# Side-chain substitutions in a minibinder against TusB

The target was the sulfurtransferase TusB from Gammaproteobacteria.

Target sequence: MLHTVNKSPLTSSCLNNCLRAIGDNDGLLLIEDGVYGADKHQGLKLKPLPSGITVYALKADVEARGLMGRLSEDVRVIDDQEFVDLVVSHNASQSWY

Starting minibinder: GPLGRRLRLVEVRVKEDGEYYEARMIFLIRKADFRFSEIVRYTRDFVADTHGAPHVEFISFDADPVSPDDVRVTYTFRFRKRR

Backbone model:
Amino acid sequence: MLHTVNKSPLTSSCLNNCLRAIGDNDGLLLIEDGVYGADKHQGLKLKPLPSGITVYALKADVEARGLMGRLSEDVRVIDDQEFVDLVVSHNASQSWY
Amino acid sequence: GPLGRRLRLVEVRVKEDGEYYEARMIFLIRKADFRFSEIVRYTRDFVADTHGAPHVEFISFDADPVSPDDVRVTYTFRFRKRR
Repeated sequence: MLHTVNKSPLTSSCLNNCLRAIGDNDGLLLIEDGVYGADKHQGLKLKPLPSGITVYALKADVEARGLMGRLSEDVRVIDDQEFVDLVVSHNASQSWY
Repeated sequence: GPLGRRLRLVEVRVKEDGEYYEARMIFLIRKADFRFSEIVRYTRDFVADTHGAPHVEFISFDADPVSPDDVRVTYTFRFRKRR
């Protein structure tokens, strides 16, 4: 399953709620302000993830917020084409808002 | 945009849900031309033209392949009714 989060963990519990529900081999996609969850000083390093989880962040949103040098090492930055291919490949998705 | 329209709106559905309208907009676009920010801007502009520019809240995004090069994308969102 692909979980999508568009709100910052600094202003919303959406990411925390997602992390409580996320299961083994799920994907986590951070878009818009959700990319703040990938900041290595404040983001996902504070909560262990289930095995096989891949964390993605949309490149355009990371760049717009000046986060390219601040991302957690385990986060995969993807462009818009990779984003749409990722959504296609996960026939089912869960958005957190 | 100045390069012509690469984003084809193929369906719009809007329904009432209490104090909100919930909307789905379905687009056909080439994968190479897809930009998520353009979807978001299109929906904001659509709502502004029809409902006076309330805050647009993201609900979900889905995509289905139409061909090797084309996708159908669905953006689901809501916004509050005007008082």

Every complex described here was modeled, so structures and binding outcomes alike are predictions rather than measurements.

## The binder's loop and aromatic side chains

The first mutant was F34Y/F61L. In the binder's loop, F34 lay against target residues D80, F83 and V84, while F61, on strand 3, touched target F83 and V87. Predicted affinity decreased sharply, and the starting design was kept. No reliable bound arrangement emerged. An added hydroxyl or a lost ring may have suited this largely nonpolar patch poorly.

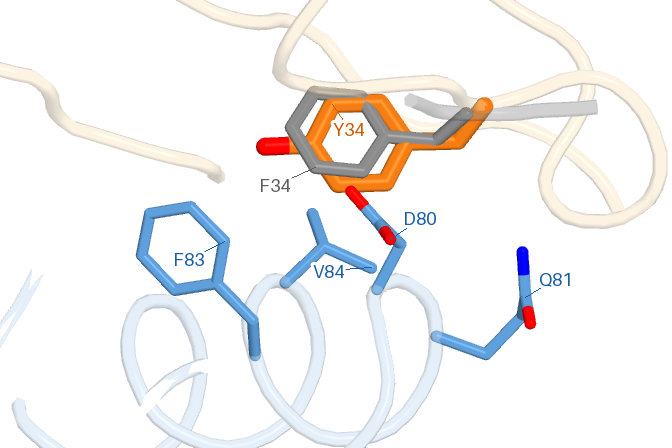
F34Y overlaid on the earlier pose, with the old side chain gray, the new one orange and target D80, Q81, F83 and V84 blue. Here and below, any dashes link polar atoms that lie close in one sampled model; some don't hold up in repeat predictions, and the text doesn't count them.

K31G/F58K changed a loop lysine that formed a salt bridge with target D85, and a strand 3 ring that rested on target T4, N6, I31 and S95. The pair was predicted to be very harmful. The binder could not be placed with confidence, perhaps because glycine loosened the loop or lysine brought charge into a sheltered site.

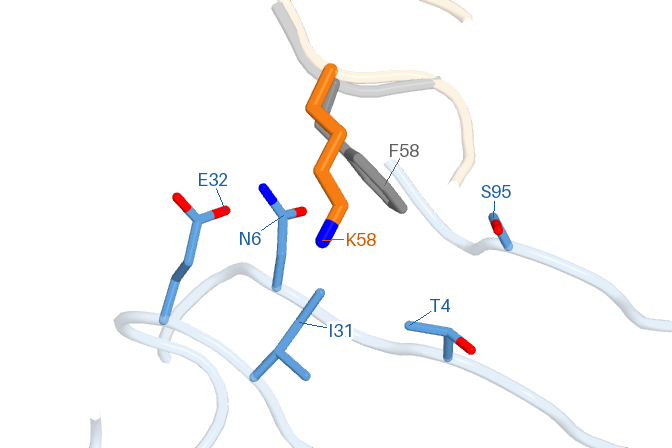
F58K overlaid on the earlier pose, near target T4, N6, I31, E32 and S95.

In F36W/F58L/I59K, another substitution at F58 joined changes to F36, which reached target I31, E32, L58 and F83 from helix 2, and I59, which touched target Y97. This mutant was predicted to diminish binding. W36 hydrogen-bonded to target E32, but the new leucine touched only target S95, and position 59 lost its backbone hydrogen bond to that serine. Those losses plausibly outweighed the new bond.

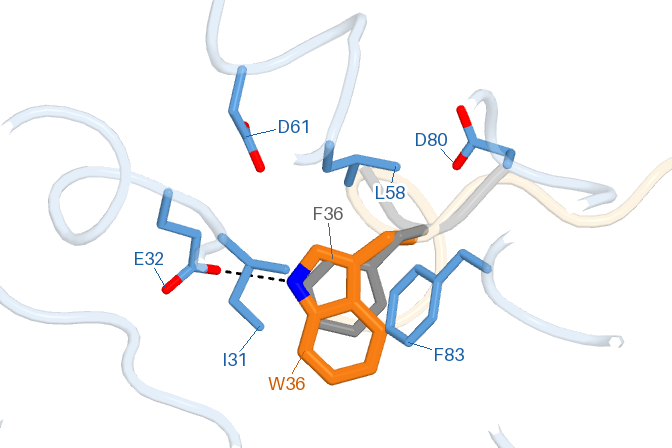
F36W among target I31, E32, L58, D61, D80 and F83.

A32T/D33N/R35N altered the loop around F34. The backbone of A32 had bonded to target Q81, D33 had no steady partner, and R35 only grazed target D80. A large decrease in predicted affinity followed. The new residues made only faint contact, and the backbone bonds from positions 32 and 34 to target Q81 disappeared, suggesting that lightly engaged residues can still help position a loop.

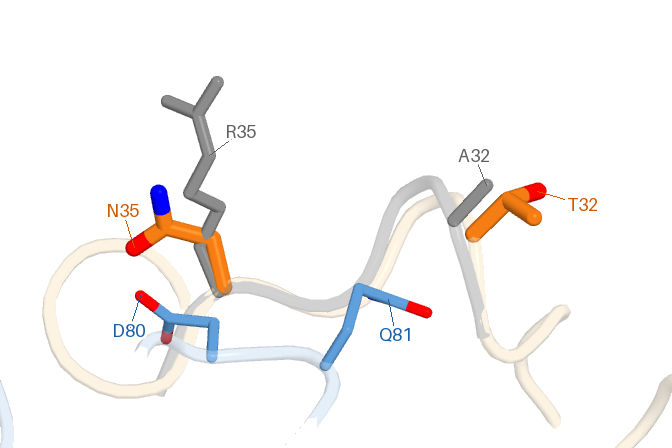
A32T and R35N beside target D80 and Q81.

D17V/I59L/A63L combined a substitution away from the interface with changes on strand 3, where I59 met target S95 and Y97, and A63 met target V87. It was predicted to destabilize the complex. L63 also reached target V84, but L59 lacked the backbone bond to target S95, and K31 lost its salt bridge. The binder may have shifted, though no single substitution could be blamed.

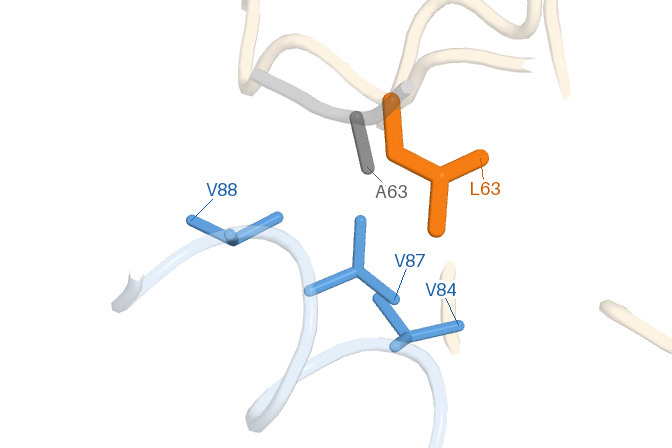
A63L with target V84, V87 and V88.

F34G/D62E removed the loop's ring from target F83 and V84 and lengthened an aspartate that hydrogen-bonded to target S93. Binding was predicted to diminish greatly, leaving the starting sequence as the best design so far. The modeled placement was uncertain. Glycine offers no side chain to bury, so lost nonpolar contact was a likely cause.

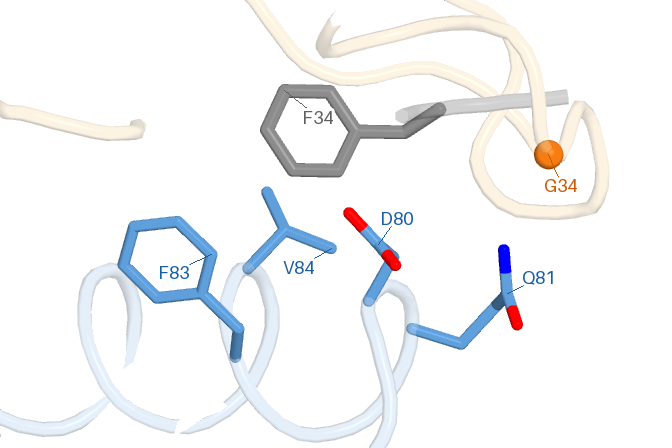
F34G overlaid on the earlier pose, near target D80, Q81, F83 and V84.

## Strand 3 and the target's C-terminal segment

A32E/D62V replaced the alanine whose backbone bonded to target Q81 and the aspartate paired with target S93. Predicted affinity increased, and this became the best design so far. Both new residues merely brushed the target, but binder S37 gained a hydrogen bond to target D61, and F58 a backbone bond to target N6. The benefit may have come from a resettling of the interface. Both substitutions were carried forward.

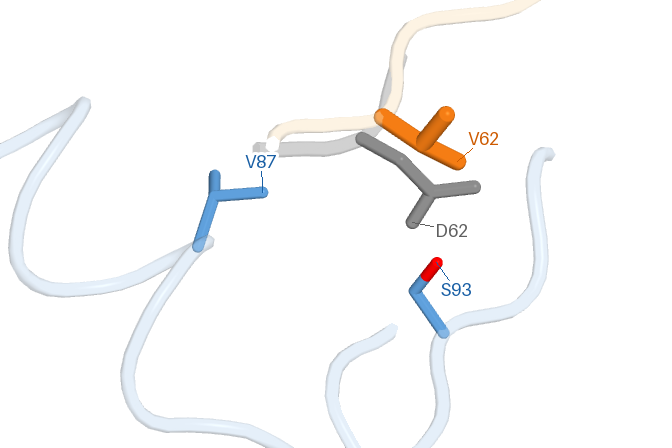
D62V beside target V87 and S93.

Next came E32K/R41A/I59L. Binder E32 had skimmed target Q81, R41 on helix 2 had no lasting contact, and I59 lay on target Y97. The combination was predicted to destabilize the complex severely. Backbone bonds to target Q81 and S95 returned, while the newly gained bonds to target D61 and N6 vanished, hinting that the older arrangement was less favorable.

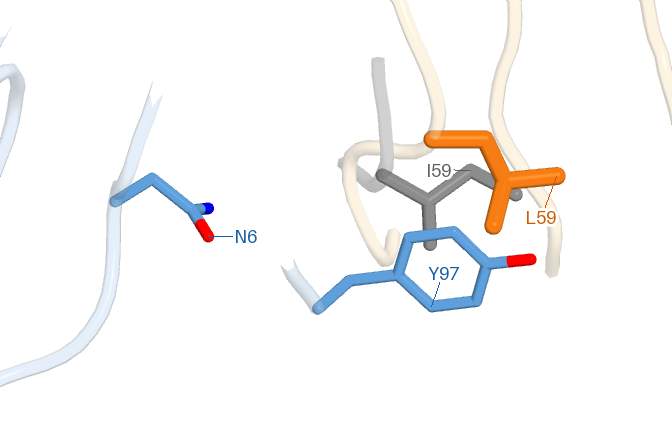
I59L with target N6 and Y97.

S60Y/V62W put large aromatics on strand 3, where S60 had lightly touched target S95, and V62 target V87 and S93. It was predicted to be harmful. Y60 hydrogen-bonded to target S93, and W62 covered target V87, A92 and S93, yet the bonds to target D61 and N6 were again lost. Extra local contact apparently came at a cost elsewhere.

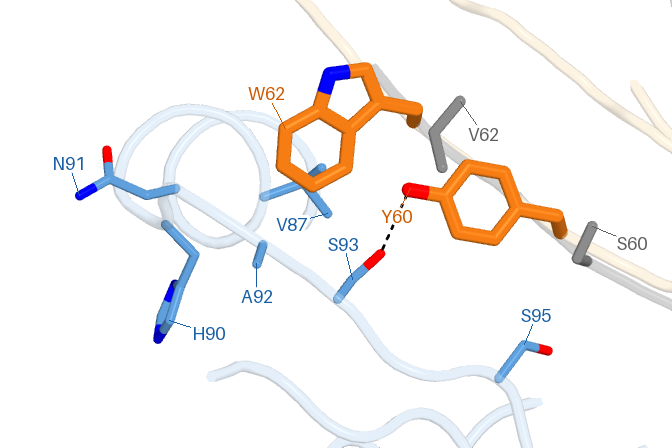
V62W and S60Y near target V87, H90, N91, A92, S93 and S95.

K31R/F34Y/I59K changed the binder's partners for target D85, for the target's F83 and V84 patch, and for target Y97, respectively. Predicted affinity fell steeply, and modeling gave no dependable complex. Both mutants containing F34Y had now behaved this way, consistent with a poorly tolerated hydroxyl, although neither tested it alone.

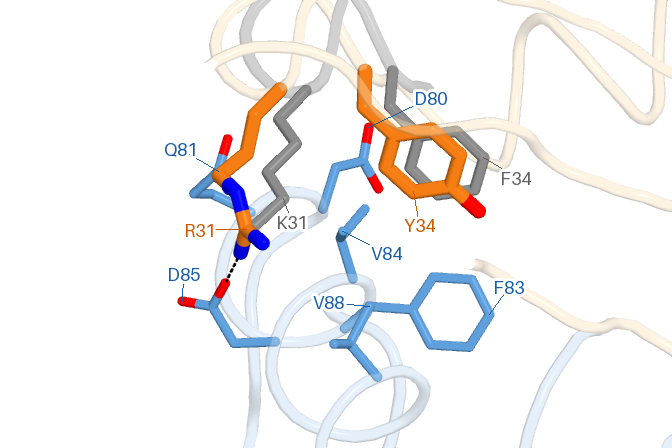
F34Y and K31R with target D80, Q81, F83, V84, D85 and V88.

K31R/I59L/R82P again varied the residues facing target D85 and Y97, along with R82, a loop residue without steady target contact. The mutant was predicted to diminish binding. R31 preserved the salt bridge and L59 stayed on target Y97, so the likelier cost was the repeated loss of the bonds to target D61 and N6.

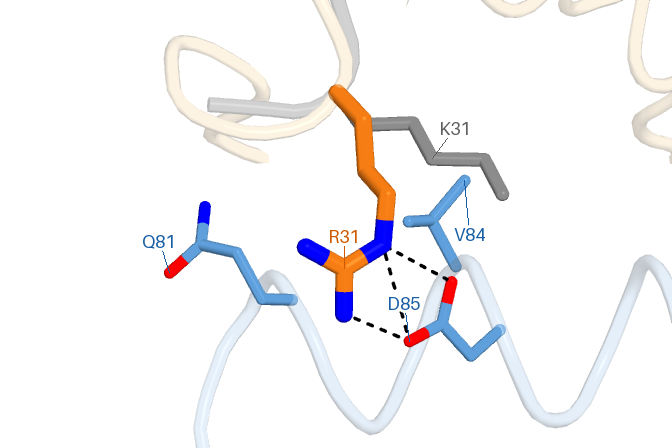
K31R beside target Q81, V84 and D85.

In E32K/I59L/A63L, the outgoing binder residues had grazed target Q81 and rested on target Y97 and V87, respectively. These substitutions were predicted to boost binding, and all joined V62 in the best design so far. L59 made a backbone bond to target N6, replacing the one from F58, and L63 settled against target F83 and V84. Binder S60 also reached target Y97, and F61 target T4. A closer fit along strand 3 probably helped. Each substitution had appeared earlier in a rejected mutant, so the accompanying changes evidently mattered.

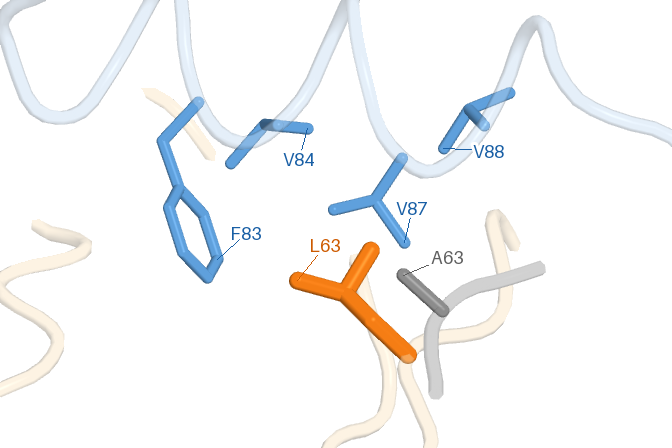
A63L among target F83, V84, V87 and V88.

## Position 60 and the loop

V40L/S60E altered a helix 2 valine at the fringe of target E32 and the serine now lying against target Y97. The pair was predicted to be strongly harmful. With no trustworthy placement of the binder, contacts could not explain why; added bulk at 40 and added charge at 60 were both candidates.

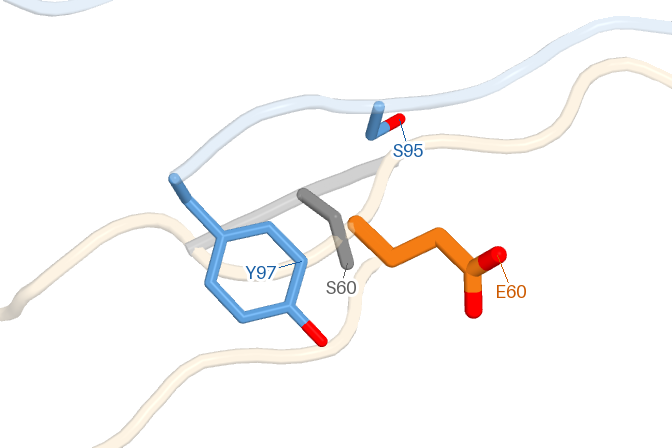
S60E near target S95 and Y97.

K31R/S60E paired the same serine substitution with one at K31, whose backbone bonded to target Q81. Predicted affinity decreased markedly. R31 kept that bond and reached target V84, and E60 still touched target Y97. However, binder F36, S37 and F61 lost contact with target F83, D61 and T4, respectively, suggesting a disturbance beyond the substituted sites.

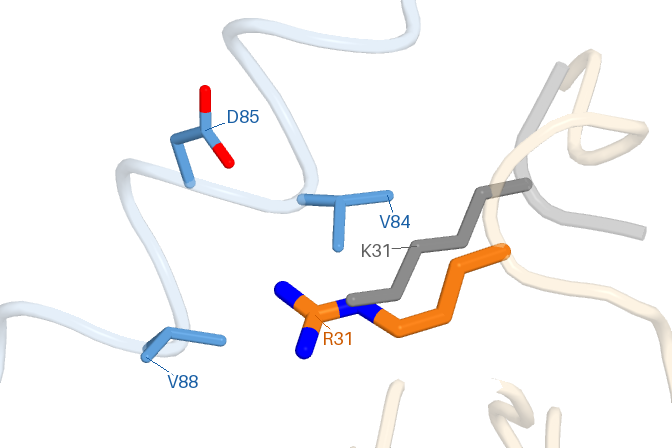
K31R with target V84, D85 and V88.

K31R/F34V/S60E additionally replaced the ring lying on target F83 and V84. The complex was predicted to be greatly destabilized, and its geometry remained unresolved. Valine may have been too short to replace phenylalanine, but the other substitutions had already fared badly without it.

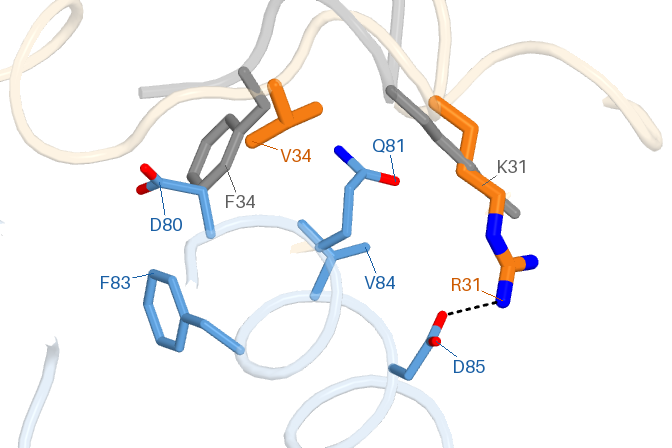
F34V and K31R near target D80, Q81, F83, V84 and D85.

G4A/E22R/S60E changed the serine on target Y97 together with G4 on helix 1 and E22 on strand 2, neither in steady contact. Binding was predicted to diminish substantially. A4 stayed clear, R22 brushed target Y97, and E60 moved onto target S95, while the bonds to target D61 and N6 were lost. As the common element of four poor mutants, S60E was the leading suspect, perhaps because a long, charged side chain unsettled the strand.

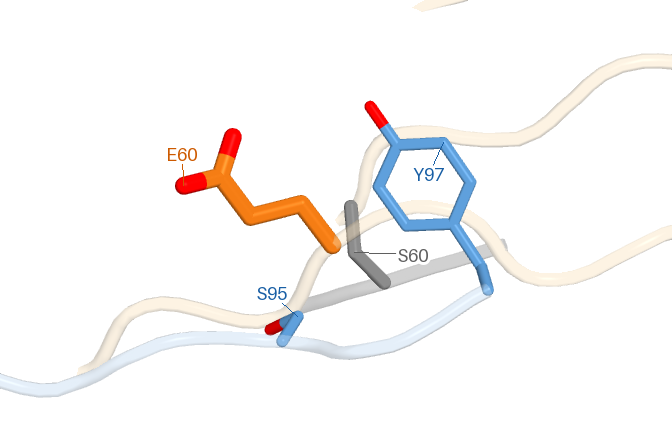
S60E beside target S95 and Y97.

## Position 61 and the target's nonpolar surface

K31M/F61H replaced the lysine bonded through its backbone to target Q81 and the ring spanning target T4, I31, F83 and V87. Predicted affinity dropped far below that of the best design so far. No convincing bound position was found. Histidine is aromatic but smaller and more polar, probably a poor match for this surface.

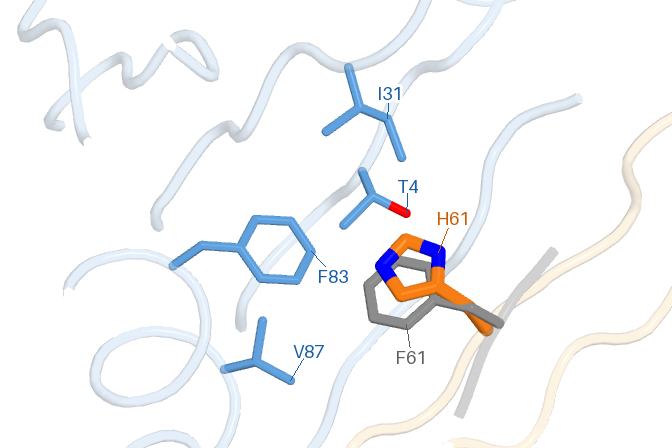
F61H overlaid on the earlier pose, among target T4, I31, F83 and V87.

K32S/F61M exchanged the same ring for methionine and shortened a lysine that only skimmed target Q81. It was predicted to be highly harmful. S32 remained marginal, M61 held no steady contact, and the bonds to target D61 and N6 disappeared. Nonpolar character alone seemed insufficient at position 61.

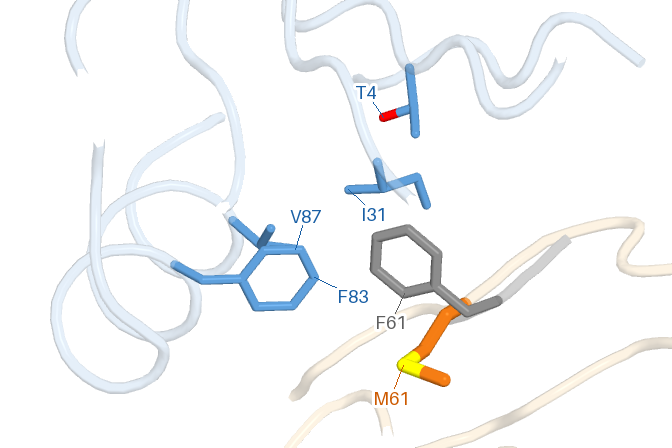
F61M with target T4, I31, F83 and V87.

K31Y/F61M combined that methionine with tyrosine at the loop position bonded to target Q81. The mutant was predicted to destabilize the complex considerably. Y31 kept the backbone bond and reached target V84, but M61 touched only target F83. A flexible chain apparently could not bridge the surface as the broad, rigid ring had.

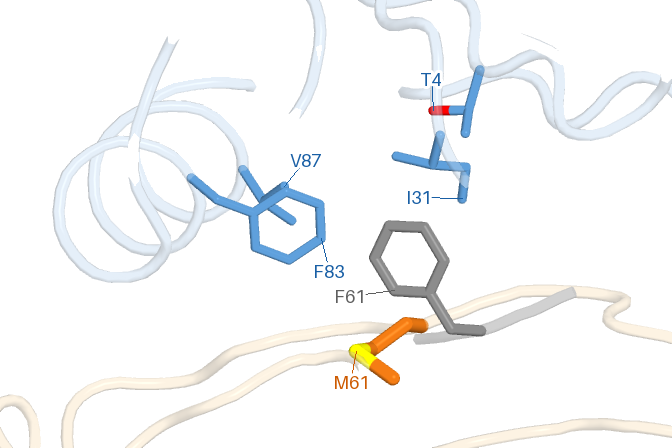
F61M amid target T4, I31, F83 and V87.

## What TusB wants from a binder

The best design overall came from the E32K/I59L/A63L mutant. It differed from the start by A32K/I59L/D62V/A63L, and its predicted affinity was far higher.

Final sequence: GPLGRRLRLVEVRVKEDGEYYEARMIFLIRKKDFRFSEIVRYTRDFVADTHGAPHVEFLSFVLDPVSPDDVRVTYTFRFRKRR

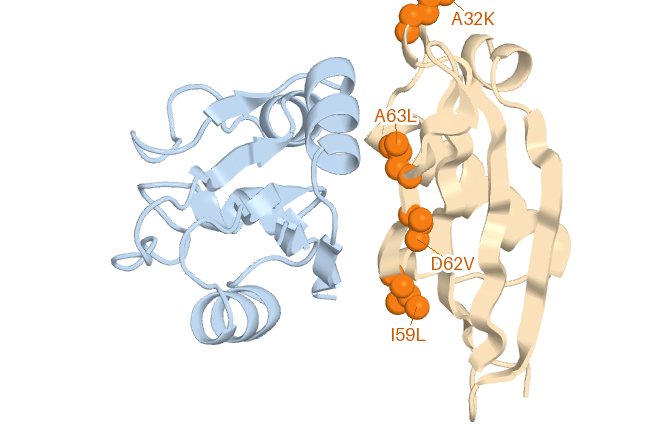
The whole final complex, with the target pale blue, the binder pale orange and side chains that differ from the start as orange spheres.

The predictions favored a nonpolar cluster around target F83, supplied by binder F34, F36, F61 and L63, with F58 nearby on target N6 and E32. Every mutant that replaced one of these phenylalanines lost predicted affinity, although each carried other substitutions too. Along strand 3, the preferred combination was leucine at 59 and a small serine at 60 against target Y97, followed by valine at 62 and leucine at 63. Binder P65 extended the contact to target V88.

Polar contacts framed this cluster. Binder E57 paired with target K7, S37 hydrogen-bonded to target E32 and D61, and the backbones of K31, F36 and L59 bonded to target Q81, D80 and N6, respectively.

The predictions argued against glutamate at 60, large aromatics at 60 and 62 together, and wholesale changes to the loop around F34. They favored keeping the phenylalanines and the bonds to target D61 and N6 over gaining local contact at their expense.